# Reading a minibinder interface, one mutation at a time

A tryptophan lies on a β-strand of the target, a nuclear transport factor 2 family protein from Actinomycetes, offering its broad ring to a partner. A nearby helix adds two consecutive tyrosines, and a helical minibinder of 91 residues is modelled against this surface.

Target sequence: MPHRSSSAPTRVSAELHVEVQAFYAFQLPLLEDRKLEEFVHTFTEDGSYAQVKDGWELAGRENLLAAMSQAIPYYGNKIFRHWFDKFVIEQVAEDEISVVFRSLVSVTDETGAVVLEPSSTVEDILVRRDGRLFTRSRVVRRDVAAPDGAPADAD

Starting binder: SKETEKIIETLARILIKFAVGGGLEALTEEEKEQRMEKFQKVLDMGYVERSKTRRRLIRAIRKRGKKNPDMTDEKEKKLVLLVLVILSNRR

Structure prediction before any mutation:
């Protein structure tokens, strides 16, 4: 039996939890309101965004801005909202925080009809610079079930 | 389908022009509108058909790009990445 400590959880501070959630509450509306220049500045200069199941990664604010500017118009006038929850937060270095969470996106049209995009598991590394949080790395793994009877995902 | 093939050919032509011409400013307003419309049609496909269409579009881009002397490896990589970002999911 390899697992001996159930980690009686070493709690990260309530203050860190609030700080992390406040960061996302600041960051996500920038994207959702199409303020893309402001959004990419919530990433570090060399910040990266990866979509594992689709096999791509964007590195740097310039590349992220360019890609988002090309992709966001395809939402048209629809309202999209990110729902981040189930945060697992760990201080991994003095100014570096690991945040693992689940993400869901709702897209609402002019009639009020809502479509949910597939959920994802997200791994962020946040860094603290001058008392502020920035995203250094976001790795998104879209939730995709294996076909019934298929071997486990070999990725 | 013959409609999907037309979507792929239109997108490949416009995207090559985008890549070698320095971006959106290389496109006419009609070409920008066609790009938007055709990408939206692919996005409206089911996941499996969208994945297949994305792969076919990437192949078409590479085939046309080999015939264009202004298409560099760097431009091709950026264009393929753009297609992947746009056609993978919306977030």

Structures and effects alike come from prediction and scoring of the interface, and no experiment confirms them.

At the start, binder helix 2 rests against target Y74, while helix 4 reaches across target W56, L58 and Q70 and leads into a short terminal loop. Each design makes one binder mutation in the reference, meaning the best design so far, and is compared with it.

## Design 1: L81F

Binder L81, on helix 4, lies against target W56 and L58. With phenylalanine in its place, predicted affinity is far lower, and the starting design remains the reference. The variant cannot be placed reliably on the target, so its contacts are unknown. The rigid ring may be too bulky for the space leucine fills.

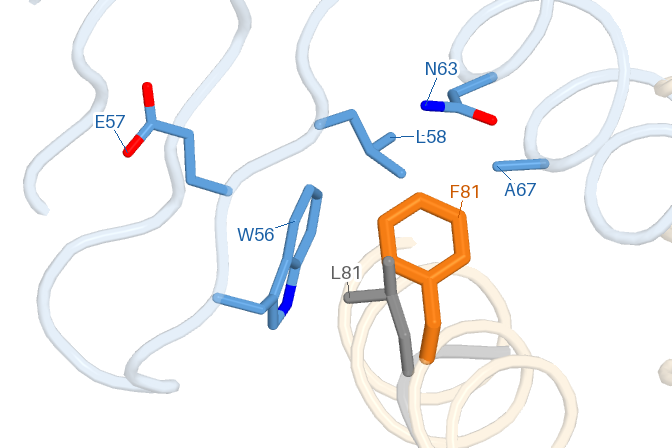
L81F, laid onto the earlier pose near target W56, L58 and A67, with the old side chain gray, the new one orange and target residues blue. Only one of the repeated predictions is pictured each time, with dashes for its possible hydrogen bonds; the discussion ignores those that don't recur across predictions.

## Design 2: R91F

The binder's last residue, R91, touches target M68 and Y75. When it becomes phenylalanine, the modelled interaction gets much stronger, and this design becomes the reference.

F91 settles among target L31, Y49, W56, L58, M68 and I72, and its backbone hydrogen-bonds to target Y49, Y75 and H82. This largely hydrophobic pocket probably suits an aromatic ring far better than a charge, which is costly to bury. Contacts also shift elsewhere, including a new salt bridge from binder R50 to target E117.

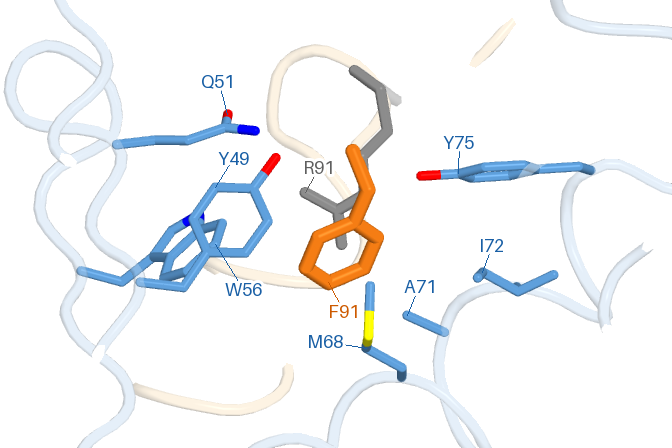
R91F among target Y49, W56, M68, I72 and Y75.

## Design 3: L84K

Lysine replaces L84, a helix 4 residue resting on target W56. The design scores about level with the reference and is set aside. K84 still touches the tryptophan, reaches target D155 and hydrogen-bonds to the backbone of target G55. Binder S88 and F91 each lose a hydrogen bond, which may offset those gains.

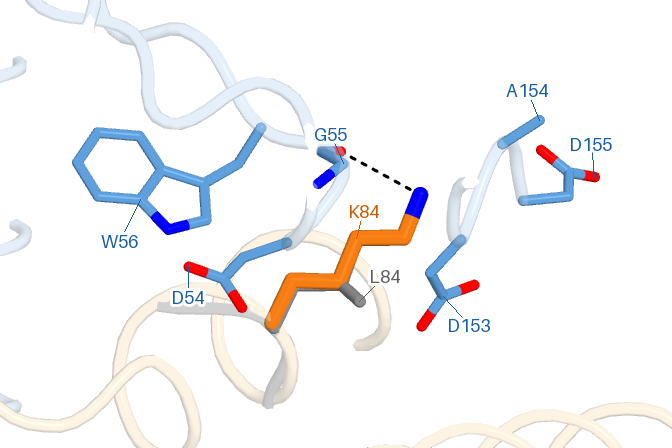
L84K beside target G55, W56 and D155.

## Design 4: R35D

In the reference, R35 on helix 2 leans on target Y74 and hydrogen-bonds to it. Aspartate reverses the charge. Predicted affinity is higher, and R35D is carried forward with R91F.

D35 makes the same kinds of contact with that tyrosine, so its own contacts do not explain the gain. The benefit may be indirect: binder Q40 now hydrogen-bonds to the backbone of target Y74, and binder R90 reaches target H82 and V105.

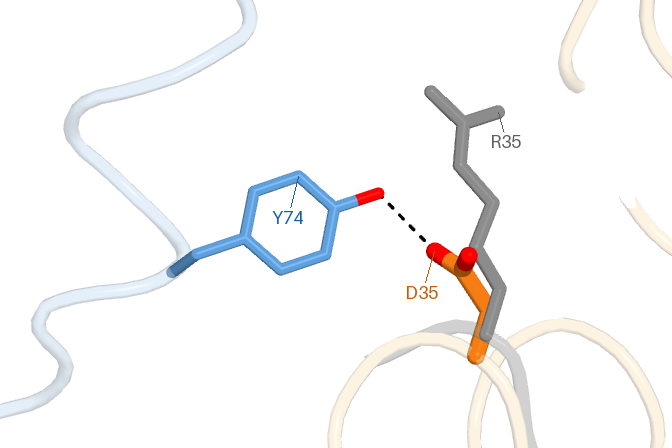
R35D next to target Y74.

## Design 5: L82I

L82, on helix 4 against target Q70, changes to its isomer isoleucine. The modelled interaction is essentially unchanged, so leucine stays. I82 touches target A67 as well as Q70, a reminder that an added contact need not improve a design.

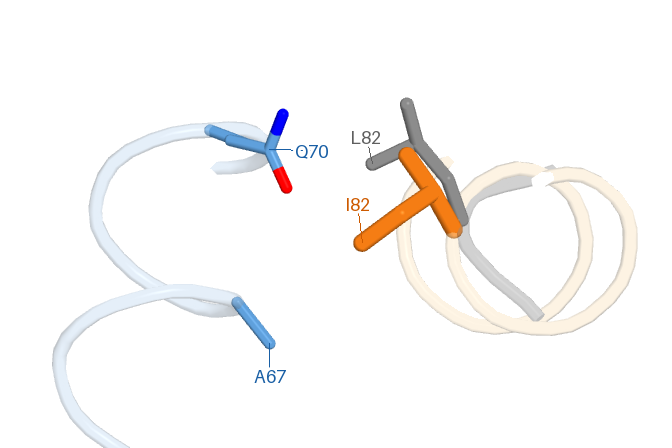
L82I with target A67 and Q70.

## Design 6: N89A

Alanine shortens N89, a terminal loop residue that contacts target E117 and R142. Predicted affinity holds steady, and the reference stands. A89 still meets target E117, and its backbone hydrogen-bonds to target R142, suggesting that the asparagine amide is dispensable.

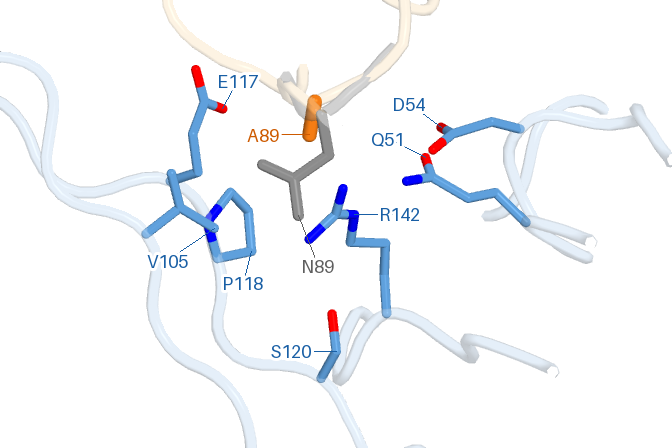
N89A near target E117 and R142.

## Design 7: R55F

R55 on helix 3, which lies against target A152 and D153, becomes phenylalanine. The design is neither superior nor inferior by the score and is not kept. F55 touches target P151 and A154 instead. These all belong to the target's terminal tail, which may be too adaptable to prefer either side chain.

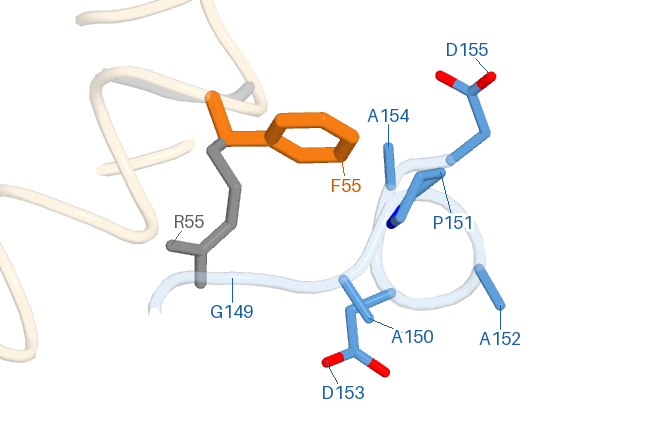
R55F along target P151, A152, D153 and A154.

## Design 8: D35L

Binder D35 touches and hydrogen-bonds to target Y74, and here gives way to nonpolar leucine. Predicted affinity is about the same, and aspartate stays.

L35 only grazes the tyrosine, and binder Q40 loses its hydrogen bond to the target backbone. Since leucine manages without these bonds, the gain in design 4 may owe more to removing arginine than to adding aspartate.

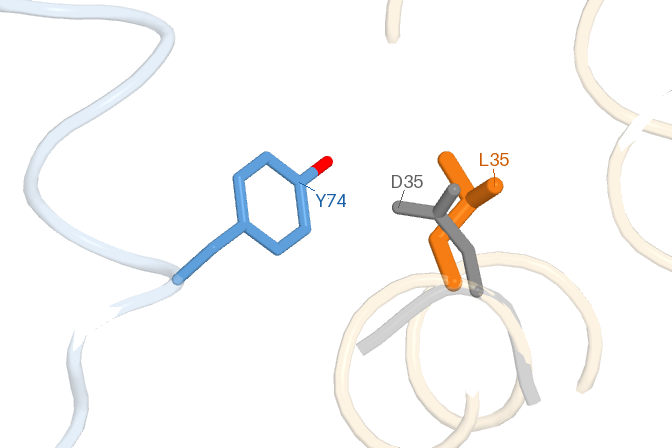
D35L beside target Y74.

## Design 9: L82F

Binder L82, the neighbor of target Q70, is now enlarged to phenylalanine. The design scores on a par with the reference, which is retained. F82 touches target Q70 and Y74, while binder L81 slips off target W56. With leucine, isoleucine and phenylalanine faring alike, this position seems to have room for different hydrophobic shapes.

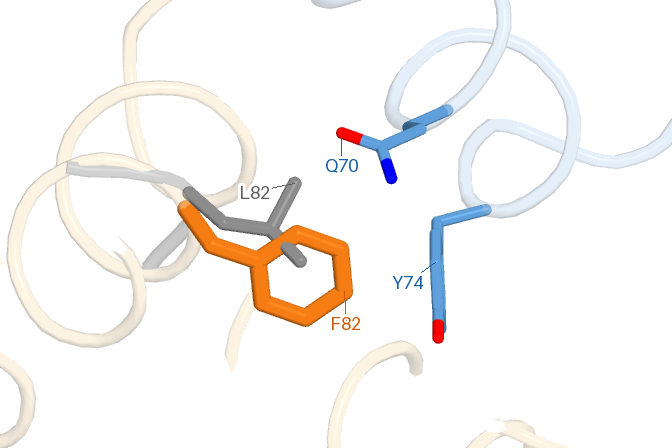
L82F with target Q70 and Y74.

## Design 10: F91D

Aspartate replaces the terminal F91, which in the reference is surrounded by target Y49, W56, M68, A71, I72 and Y75. The modelled interaction gets much weaker, so phenylalanine remains.

D91 hydrogen-bonds to target Q51 and forms a salt bridge with target R142, but the pocket contacts are gone. Both charges have now fared poorly here, which suggests that filling the hydrophobic pocket is worth more than polar pairing nearby.

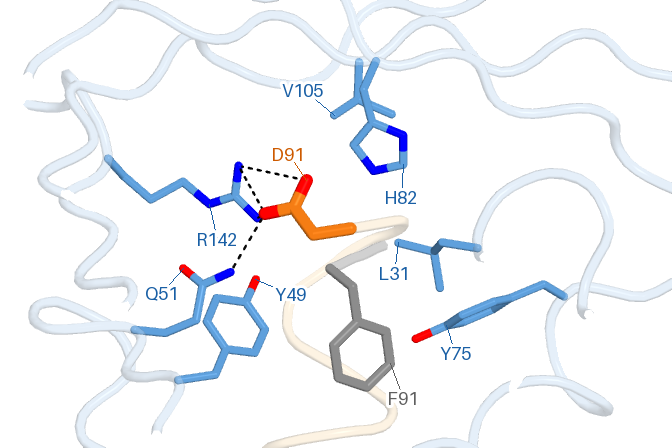
F91D among target Y49, Q51, Y75 and R142.

## Design 11: S88K

At the end of helix 4, the small S88 sits against target D54 and W56. The lysine variant scores below the reference and is dropped.

K88 forms a salt bridge with target D54 but leaves the tryptophan, and binder R54 loses its own bridge to that aspartate. The mutation appears to trade one ion pair for another while giving up serine's close fit.

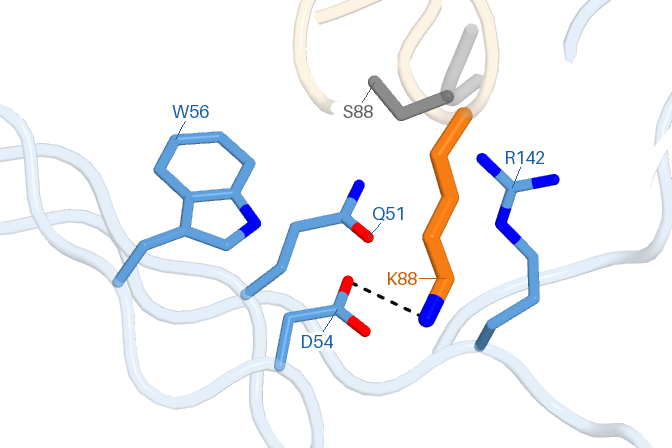
S88K near target D54, W56 and R142.

## Design 12: L43Y

L43 on helix 2 touches both target Y74 and Y75. With tyrosine here, predicted affinity is lower, and leucine is retained. Y43 contacts only target Y75, and binder Q40 no longer hydrogen-bonds to the backbone of target Y74. The larger ring probably disturbs how helix 2 sits on the tyrosine pair.

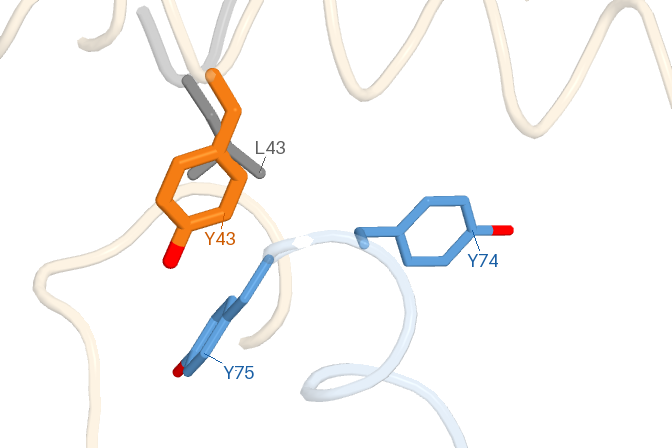
L43Y against target Y74 and Y75.

## Design 13: R62H

Histidine replaces R62, a helix 3 residue with no consistent target contact in the reference. The modelled interaction stays much as it was, and the mutation is not adopted. H62 finds no lasting partner either, as might be expected at the fringe of an interface.

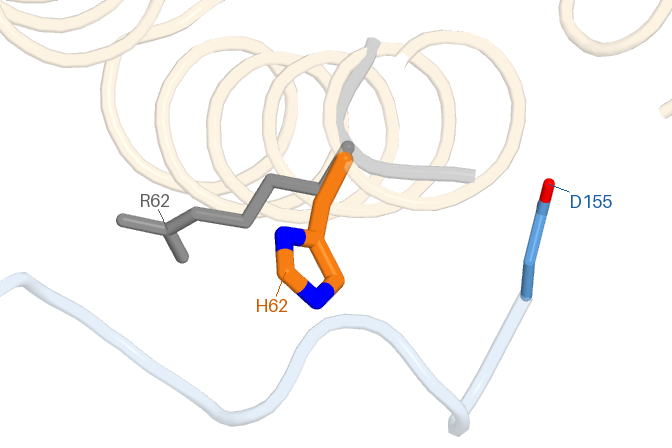
R62H with target D155.

## Design 14: N89L

Binder N89, lying against target E117 and R142, now becomes leucine. The result is comparable by the score, so the reference is unchanged. L89 moves to target A71, I72 and Y75, while binder F91 loses target A71 and gains L31. The loop seems able to rearrange with little net effect.

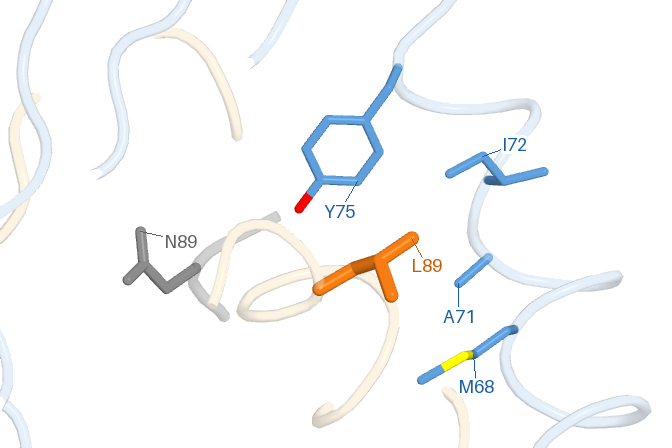
N89L, with the old binder laid onto the new pose, near target A71, I72 and Y75.

## Design 15: L84K

Binder L84, still resting on target W56, again becomes lysine, this time in a reference carrying D35. The design is superior by the score and becomes the new reference.

K84 lies along target G55 and W56 and hydrogen-bonds to the glycine's backbone. Lysine plausibly suits this spot because its hydrocarbon stem can cover the ring while its amine reaches a carbonyl. The backbones of binder V85 and I86 gain hydrogen bonds to target Y75, and binder S88 gains one to target D54.

Only R35D separates this variant from design 3. The value of a mutation can apparently depend on its background, although the contacts do not show how these positions are linked.

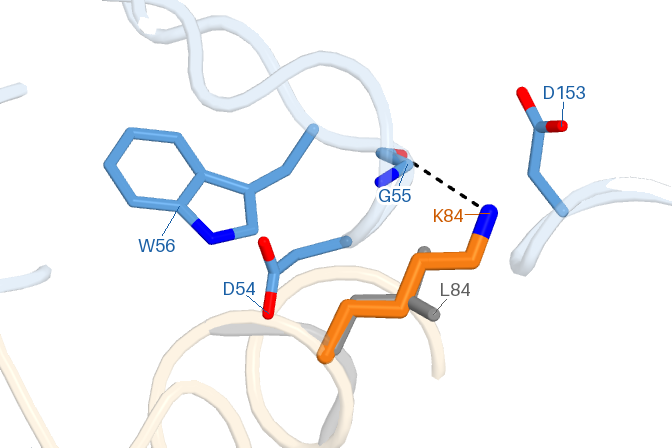
L84K beside target D54, G55 and W56.

## Design 16: S88Q

Binder S88 now hydrogen-bonds to target D54 and W56, and through its backbone to target R142. With glutamine here, the modelled interaction gets weaker, and serine stays.

Q88 keeps the backbone bond and still touches the aspartate, but both side-chain hydrogen bonds disappear. Together with S88K, this suggests that longer side chains overshoot partners that serine reaches comfortably.

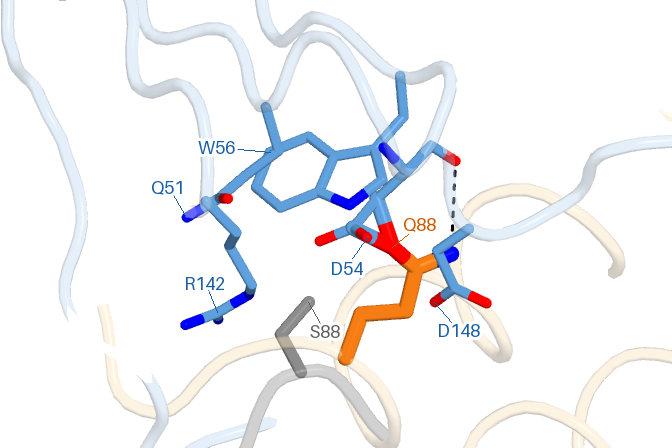
S88Q near target D54, W56 and R142.

## Design 17: R90G

In the terminal loop, R90 hydrogen-bonds to target Q51 and S120 and touches target F80, V105 and the like-charged R142. Glycine removes the entire side chain. Predicted affinity barely moves, and the reference keeps arginine.

The G90 backbone hydrogen-bonds to target Y75, and binder N89 takes up contact with target F80. Arginine's many contacts may be offset by repulsion and the cost of shedding water.

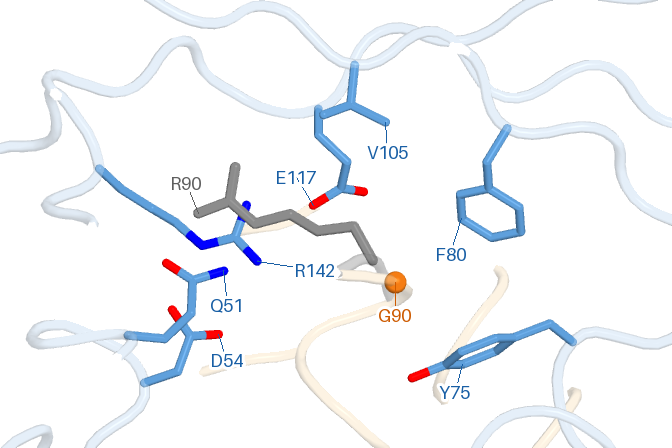
R90G among target Q51, Y75, F80, V105 and R142.

## The final design

Design 15 is the best overall. It carries R35D, L84K and R91F, scores far above the start and has a confidently predicted interface.

Final binder: SKETEKIIETLARILIKFAVGGGLEALTEEEKEQDMEKFQKVLDMGYVERSKTRRRLIRAIRKRGKKNPDMTDEKEKKLVLLVKVILSNRF

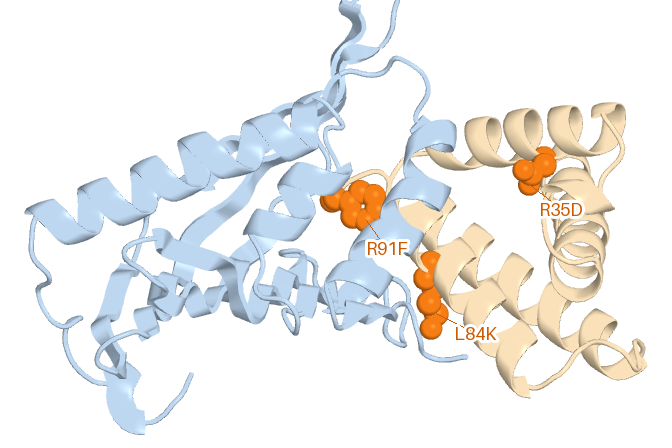
The final complex, with the target pale blue, the binder pale orange and the side chains changed by R35D, L84K and R91F as orange spheres.

## What this target wants from a binder

Above all, the predictions favor phenylalanine at binder position 91, filling the pocket lined by target L31, Y49, W56, M68, A71, I72 and Y75. Arginine and aspartate both give far lower predicted affinity.

Around target W56, they favor carefully sized side chains on helix 4: leucine at 81, a small hydrogen-bonding serine at 88 and, alongside D35, lysine at 84. Binder V85 and I86 add hydrophobic contact and backbone bonds, though neither is varied here. On helix 2, leucine at 43 spans target Y74 and Y75, with binder M36, F39 and Q40 also meeting the first of these. Position 35 does better with aspartate or leucine than with arginine.

Binder positions 55, 62, 82, 89 and 90 tolerate the substitutions tried. The predictions argue against charge at 91, aromatic bulk at 43 or 81, and long side chains at 88, even one that brings a salt bridge.